# Side-chain substitutions in a nanobody designed against a stress responsive alpha-beta barrel domain

The target was a stress responsive alpha-beta barrel domain protein from Puniceicoccales, possibly a single domain of it. The starting nanobody had no reliably predicted position on this target. All structures and binding effects were computed with a structure prediction model, and none was measured.

Target sequence: MLVHTVLFWLNKDVDGPGQTDFRIALESLKSIETAEAVYIGVPAPTEERPVVDTSYDFALTCIFKSIADHDAYQDHPIHHQFLAENKEKFKRVKVFDAQ

Starting nanobody: EVQLQESGGGLVQAGGSLRLSCAASGSTSSIKIMGWYRQAPGKQREVVAVITRRGTANYVDSVKGRFTISRDNAKNTVYLQMNSLKPEDTAVYYCNVLLEGPLYTFEWGKGTLVTVSS

The predicted pose of the binder on its target:
Amino acid sequence: MLVHTVLFWLNKDVDGPGQTDFRIALESLKSIETAEAVYIGVPAPTEERPVVDTSYDFALTCIFKSIADHDAYQDHPIHHQFLAENKEKFKRVKVFDAQ
Amino acid sequence: EVQLQESGGGLVQAGGSLRLSCAASGSTSSIKIMGWYRQAPGKQREVVAVITRRGTANYVDSVKGRFTISRDNAKNTVYLQMNSLKPEDTAVYYCNVLLEGPLYTFEWGKGTLVTVSS
Repeated sequence: MLVHTVLFWLNKDVDGPGQTDFRIALESLKSIETAEAVYIGVPAPTEERPVVDTSYDFALTCIFKSIADHDAYQDHPIHHQFLAENKEKFKRVKVFDAQ
Repeated sequence: EVQLQESGGGLVQAGGSLRLSCAASGSTSSIKIMGWYRQAPGKQREVVAVITRRGTANYVDSVKGRFTISRDNAKNTVYLQMNSLKPEDTAVYYCNVLLEGPLYTFEWGKGTLVTVSS
């Protein structure tokens, strides 16, 4: 199992409709069959604590059976299109890959 | 900088074939992924196929089994062989590249028109 987590910080000029469009773009990644699961979220209203980072705008969590399935996901045309259409919106991106 | 030149578009009857080419020039050693997109009249531009530097090809479902993407790394050229063409394949086809670097940098060709008549 590989857990692939991506945190997105969007540019401040991305407005409410722009954030909705970005959510829809993230949802399109669910069509990539090499992922076992794809979850999309925003910072949850859990108890505020110093160790809880809520500064990101969106979180994407993907579960893969293998690194090979992750690599196939990265090379998928839908993933390529997501990047081509949305990379201008990224202020910051962080990736955490765990197994 | 990378410049892209598409060729091979034209008019073809349904069931026919065309082969598109896209030659890259300039700083081509930075090219990581090459791809084809298309935009039909009144539609959003959509990905068709992509190919990695190692030659791993991936397709959207609507073209699987009919289209073949290939690349010649020595010539920095990507090809799209389109077989069994349908009127719904009518679109402007764009070549695109993803460049190596700390940011996702894309360069786009100007497009070549493919018209499939019934």

Residues are numbered sequentially along each chain, without an antibody numbering scheme. All substitutions were in the nanobody, and each mutant was compared with the parent, the best design up to that point.

## CDR2 and CDR3

V50K replaced a CDR2 valine that had no assignable contacts. Predicted binding was weaker, and the starting design remained the parent. The mutant also lacked a reliable pose, leaving the decline unexplained.

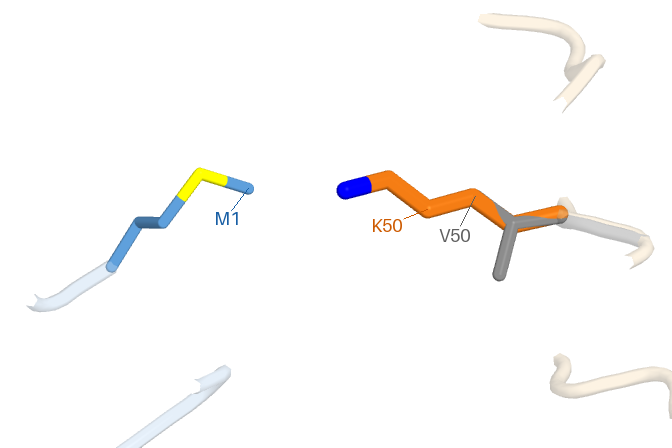
V50K near target Met1, with the old binder laid onto the new pose, the old side chain gray, the new one orange and target residues blue. These views use one predicted model apiece and draw its polar contacts as dashes; the text counts only contacts that most of the models share.

Y104F/T105D changed two CDR3 residues, likewise without defined partners. This mutant had stronger predicted binding and became the parent. Phe104 packed against target Leu83, Lys87 and Phe90, its backbone hydrogen-bonding to Lys87, while Asp105 formed a salt bridge with that lysine. A nonpolar contact beside a charge pair probably helped settle the pose.

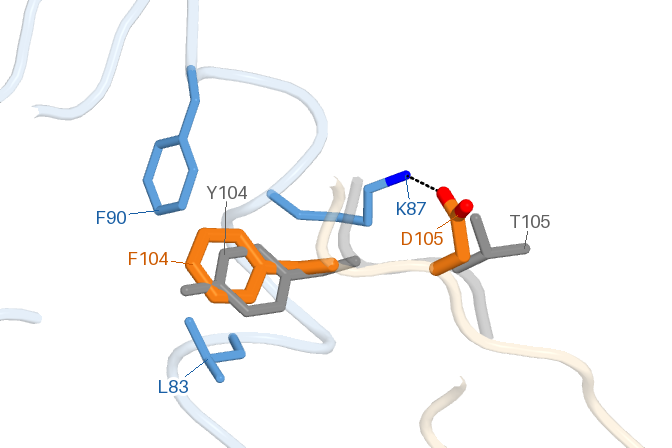
Y104F/T105D with target Leu83, Lys87 and Phe90.

## CDR1 and the aromatic residue at 104

I33M altered a CDR1 residue resting on target His80. Predicted binding strengthened, and the substitution was kept. Met33 touched both His80 and target Asp75, although the Phe104 backbone bond to Lys87 disappeared. The longer, flexible side chain likely reached further across the surface.

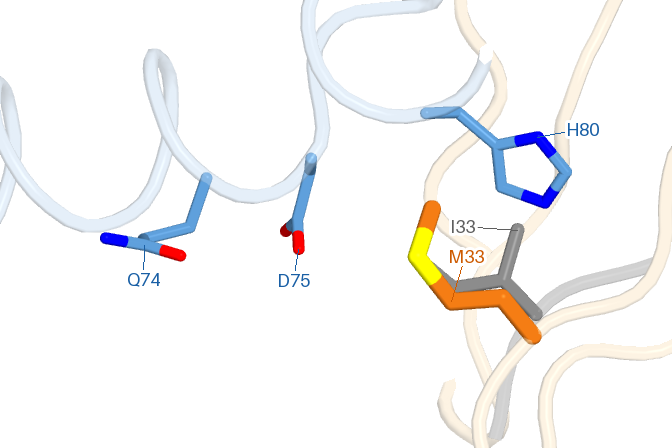
I33M with target Gln74, Asp75 and His80.

F104Y restored the hydroxyl to a ring that now contacted target Leu83, Lys87, Phe90 and Val93. Predicted binding was essentially unchanged, and the parent was retained. Tyr104 kept only Leu83 and Phe90. Either ring apparently sufficed, suggesting that T105D had supplied much of the earlier gain.

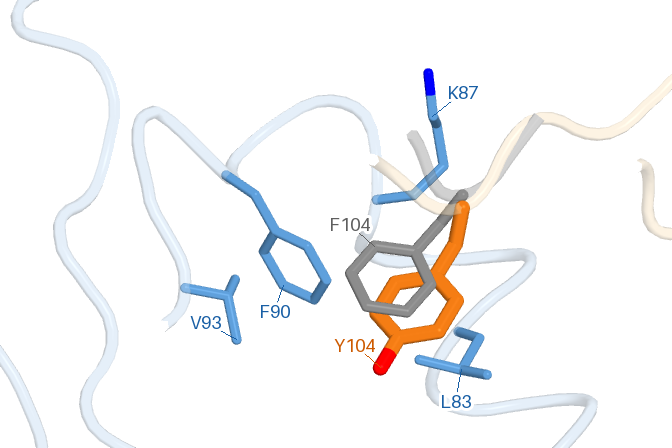
F104Y with target Leu83, Lys87, Phe90 and Val93.

## Residues facing target Pro77 and His80

V50I enlarged a valine lying against target Pro77 and His80. The model predicted weaker binding, so Val50 stayed. Isoleucine kept both partners and added target Asp75, but its extra bulk may have crowded the site.

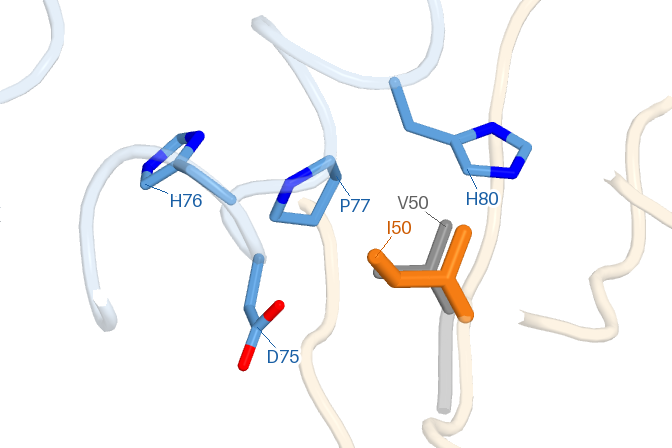
V50I with target Asp75, His76, Pro77 and His80.

M33L/N58I replaced the methionine on target Asp75 and His80 and a CDR2 asparagine on target Pro77. Predicted binding was much weaker, and the mutant was dropped. No dependable pose remained. Reduced reach at 33 or lost polarity at 58 could have been responsible.

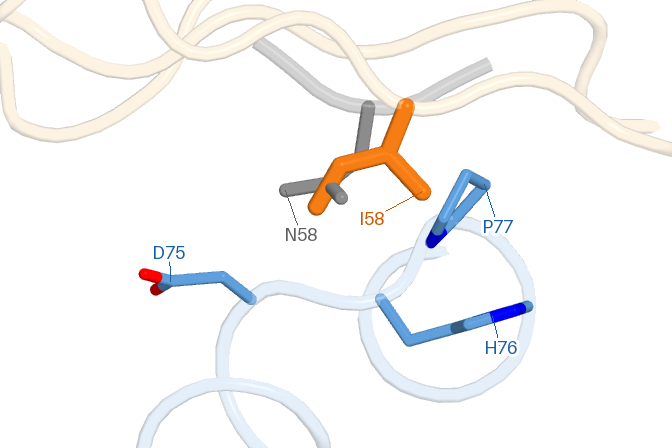
N58I with target Asp75, His76 and Pro77.

F106D put a carboxylate in place of a CDR3 ring packed against target His80, Leu83, Ala84 and Lys87. The substitution greatly weakened predicted binding and was discarded. The pose became uncertain, probably because a small charged group could not cover this largely nonpolar helical surface.

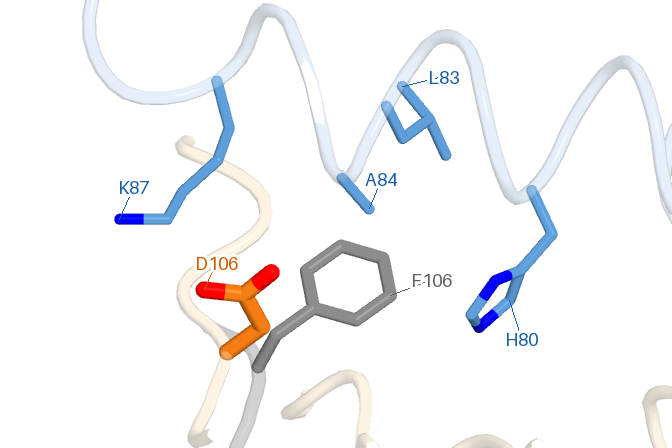
F106D with target His80, Leu83, Ala84 and Lys87.

M33L/L98S changed the methionine on target Asp75 and His80 together with a CDR3 leucine that grazed His80 and Leu83. Much weaker predicted binding ruled it out. The model could not place this mutant reliably. Both Leu33 mutants had thus lost the pose, casting suspicion on that residue, though it was never tested alone.

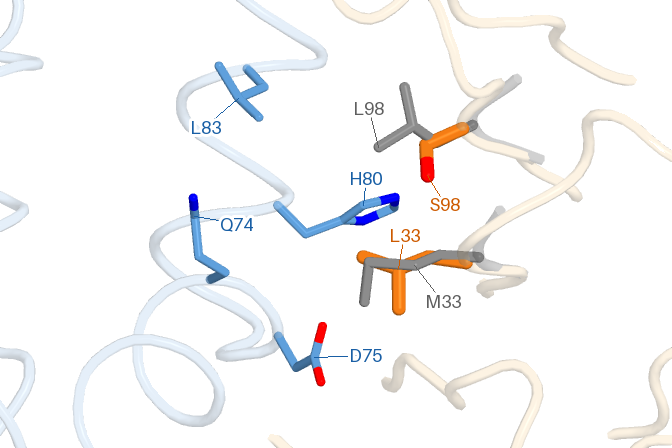
M33L/L98S with target Gln74, Asp75, His80 and Leu83.

## CDR2 and the hydrophobic contacts of CDR1 and CDR3

Y59D/F104N replaced a CDR2 tyrosine that brushed target Pro77 and the ring on target Leu83, Lys87, Phe90 and Val93. Predicted binding weakened, and the parent stood. Asp59 still brushed Pro77, and nanobody Leu103 gained a backbone hydrogen bond to Lys87, but Asn104 only grazed that lysine. Lost hydrophobic packing was the likelier cause.

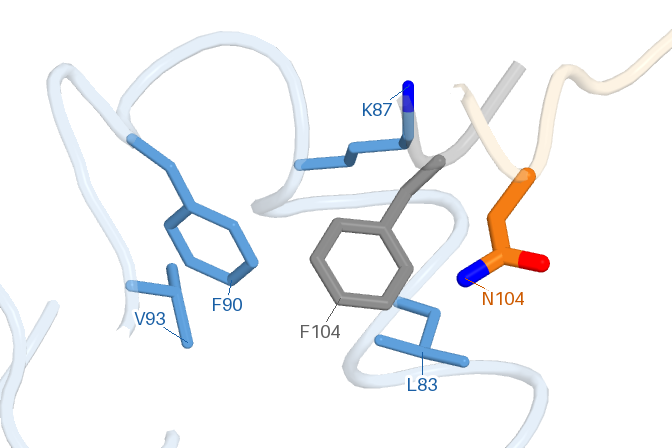
F104N with target Leu83, Lys87, Phe90 and Val93.

M33N/V50T introduced polar groups where methionine met target Asp75 and His80 and valine met Pro77 and His80. Binding was predicted to be far weaker, and neither substitution was kept. The pose was no longer defined, consistent with a preference for nonpolar neighbors around His80.

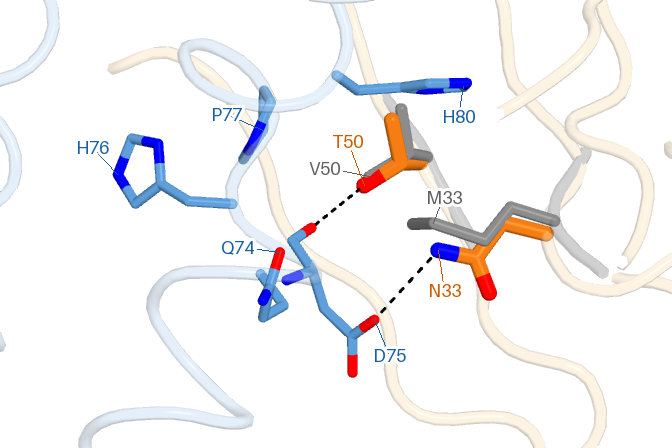
M33N/V50T with target Gln74, Asp75, His76, Pro77 and His80.

F106L exchanged the ring on target His80, Leu83, Ala84 and Lys87 for an aliphatic side chain. Predicted binding fell sharply, so Phe106 remained. With no reliable pose for leucine, hydrophobicity alone appeared insufficient, and the broad, flat ring probably mattered.

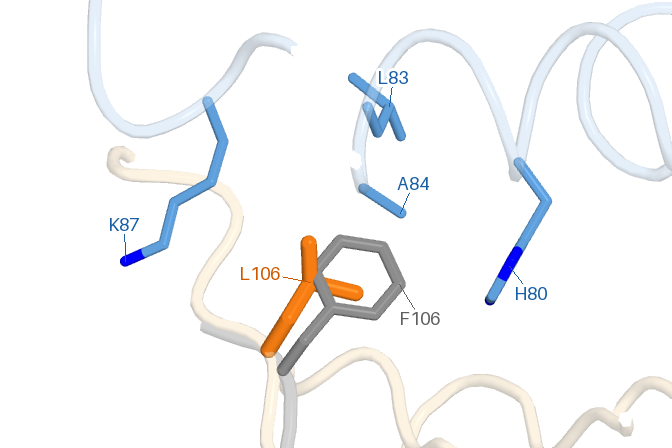
F106L with target His80, Leu83, Ala84 and Lys87.

T52I/F104L altered a CDR2 threonine on target Asp75 and the ring on target Leu83, Lys87, Phe90 and Val93. The pair was rejected for much weaker predicted binding. It gave no trustworthy pose, perhaps because of extra bulk beside Asp75, the missing ring, or both.

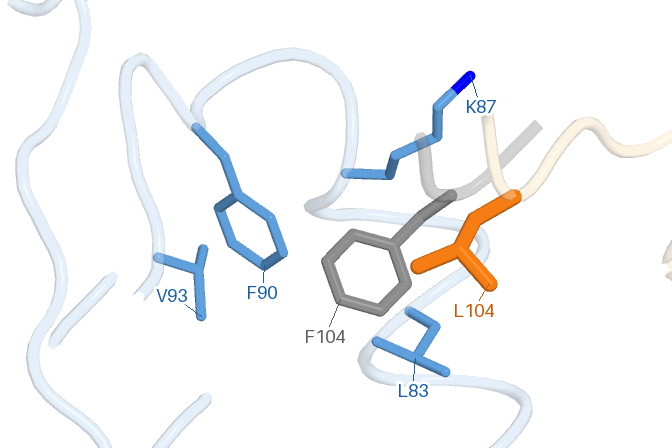
F104L with target Leu83, Lys87, Phe90 and Val93.

## The CDR3 loop

G101S added a side chain at a position with no persistent target contact. Predicted binding was stronger, making this the new parent. Ser101 had no persistent contact either, so contacts did not explain the gain, although serine may have restrained the loop.

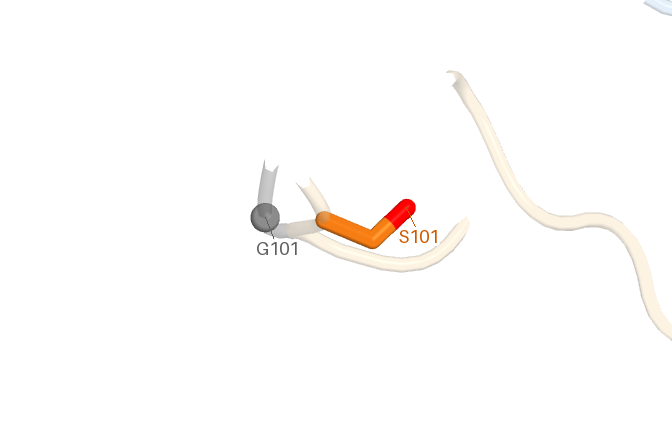
G101S, with no target residue close enough to be drawn.

F106W enlarged the ring that in this parent lay on target His80, Leu83 and Ala84. The result was far weaker predicted binding, and Phe106 again stayed. The pose became unreliable, suggesting that the indole was too large for a site suited to phenylalanine.

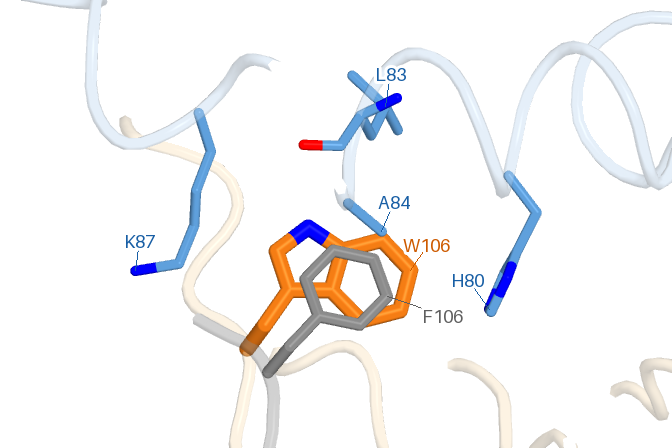
F106W with target His80, Leu83, Ala84 and Lys87.

F104Y/D105K modified the ring on target Leu83 and Phe90 and reversed the charge paired with target Lys87. Predicted binding became much weaker, and the mutant was set aside. No pose could be assigned with confidence. Because F104Y alone had been neutral in an earlier parent, the likely cause was Lys105, which would remove the salt bridge and repel Lys87.

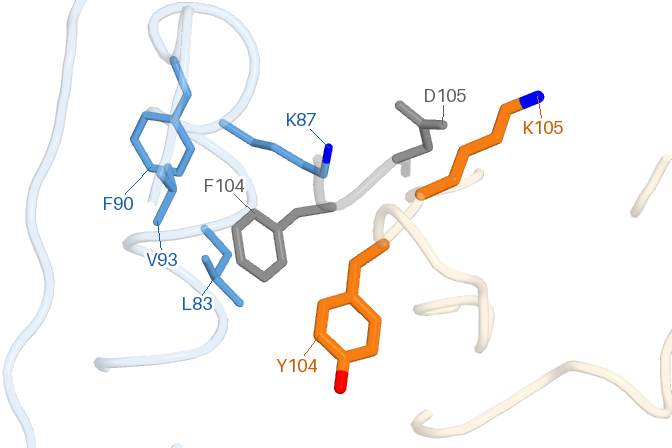
F104Y/D105K with target Leu83, Lys87, Phe90 and Val93.

## CDR2 along target Asp75 and Pro77

Y59N shortened the residue that lightly touched target Pro77. Predicted binding stayed about level, and the parent was retained. Asn59 kept the marginal contact, nanobody Phe104 regained target Val93, and nanobody Asn58 lost a hydrogen bond to the target Asp75 backbone. The tyrosine ring seemed dispensable.

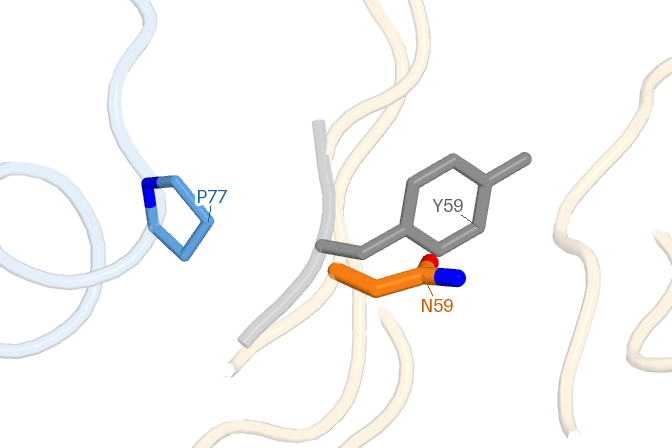
Y59N with target Pro77.

Y59M/E100D changed the same tyrosine beside target Pro77 and a CDR3 glutamate with no lasting contact. Stronger predicted binding carried both substitutions forward. Met59 only brushed Pro77 and Asp100 made no lasting contact, but nanobody Val60 now packed on Pro77. A small shift in the pose may have helped, and neither substitution could be credited separately.

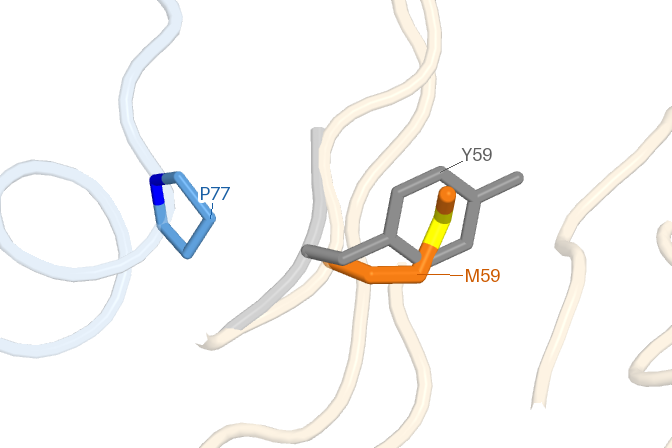
Y59M with target Pro77.

T52G/A57P removed the side chain on target Asp75 and replaced a CDR2 alanine lacking a stable contact. The mutant was predicted to bind more strongly and became the parent. Neither new residue held a contact, but nanobody Arg54 now packed on target Asp71 and formed a salt bridge with Asp75. Together, glycine and proline may have reshaped the loop to bring the arginine to these acids.

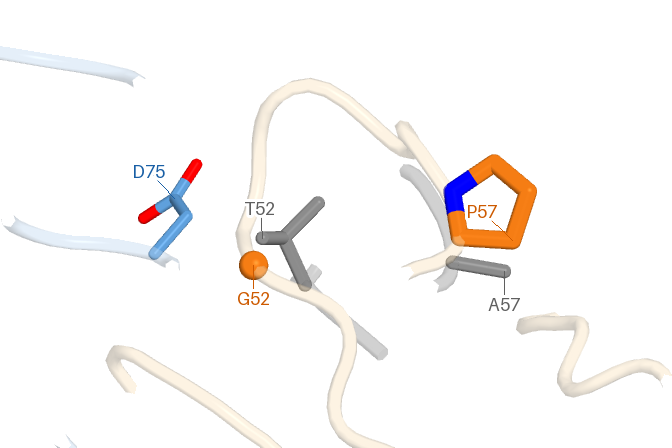
T52G/A57P with target Asp75.

N58R/F104G replaced an asparagine that packed on target Asp75 and Pro77 and hydrogen-bonded to the Asp75 backbone, along with the ring on target Leu83, Phe90 and Val93. Predicted binding was far weaker, and the parent stood. Arg58 kept the packing without the hydrogen bond, Gly104 merely skimmed target Lys87, and nanobody Arg54 no longer packed on Asp71. Losses at both ends of the interface probably contributed.

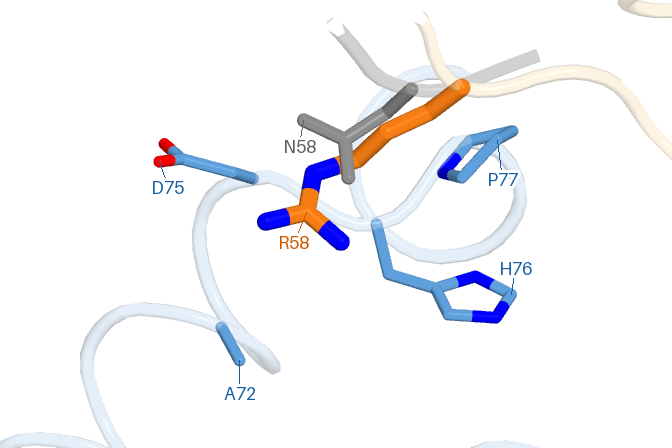
N58R with target Ala72, Asp75, His76 and Pro77.

## The complete interface

The best design carried I33M/T52G/A57P/Y59M/E100D/G101S/Y104F/T105D. It had a confidently modelled interface and far stronger predicted binding than the starting nanobody.

Final nanobody: EVQLQESGGGLVQAGGSLRLSCAASGSTSSIKMMGWYRQAPGKQREVVAVIGRRGTPNMVDSVKGRFTISRDNAKNTVYLQMNSLKPEDTAVYYCNVLLDSPLFDFEWGKGTLVTVSS

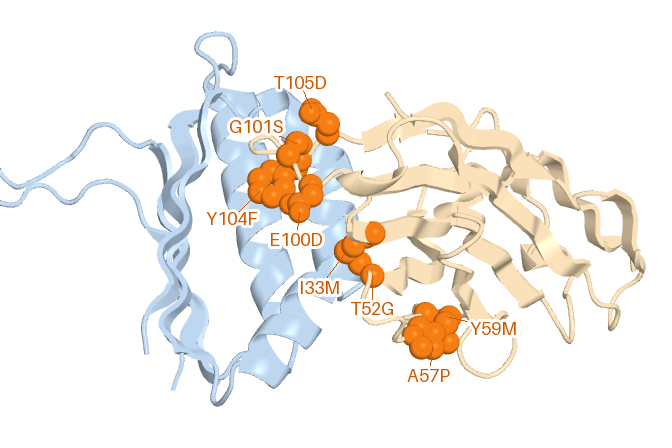
The final complex, with the target pale blue, the nanobody pale orange and side chains differing from the start shown as orange spheres.

The predictions favored nonpolar packing along the target's helical surface, with a charge pair toward each end. Centrally, they favored phenylalanine at nanobody position 106 on target His80, Leu83, Ala84 and Lys87, flexible Met33 on Asp75 and His80, and compact Val50 on Pro77 and His80. Framework residues completed this region: Tyr37 hydrogen-bonded to target His80 and the Gln81 backbone, Val47 and Val60 packed on Pro77, and Trp108 covered Ala84.

At one end, the predictions favored an aromatic residue at 104 over target Leu83 and Phe90, beside an acid at 105 for target Lys87. At the other, the favored CDR2 let Arg54 form salt bridges with target Asp71 and Asp75 while Asn58 bonded to the Asp75 backbone.

The clearest changes to avoid were aspartate, leucine or tryptophan at 106 and larger side chains at 50. Evidence from paired substitutions also argued against a positive charge at 105, a nonaromatic residue at 104, and leucine or asparagine at 33.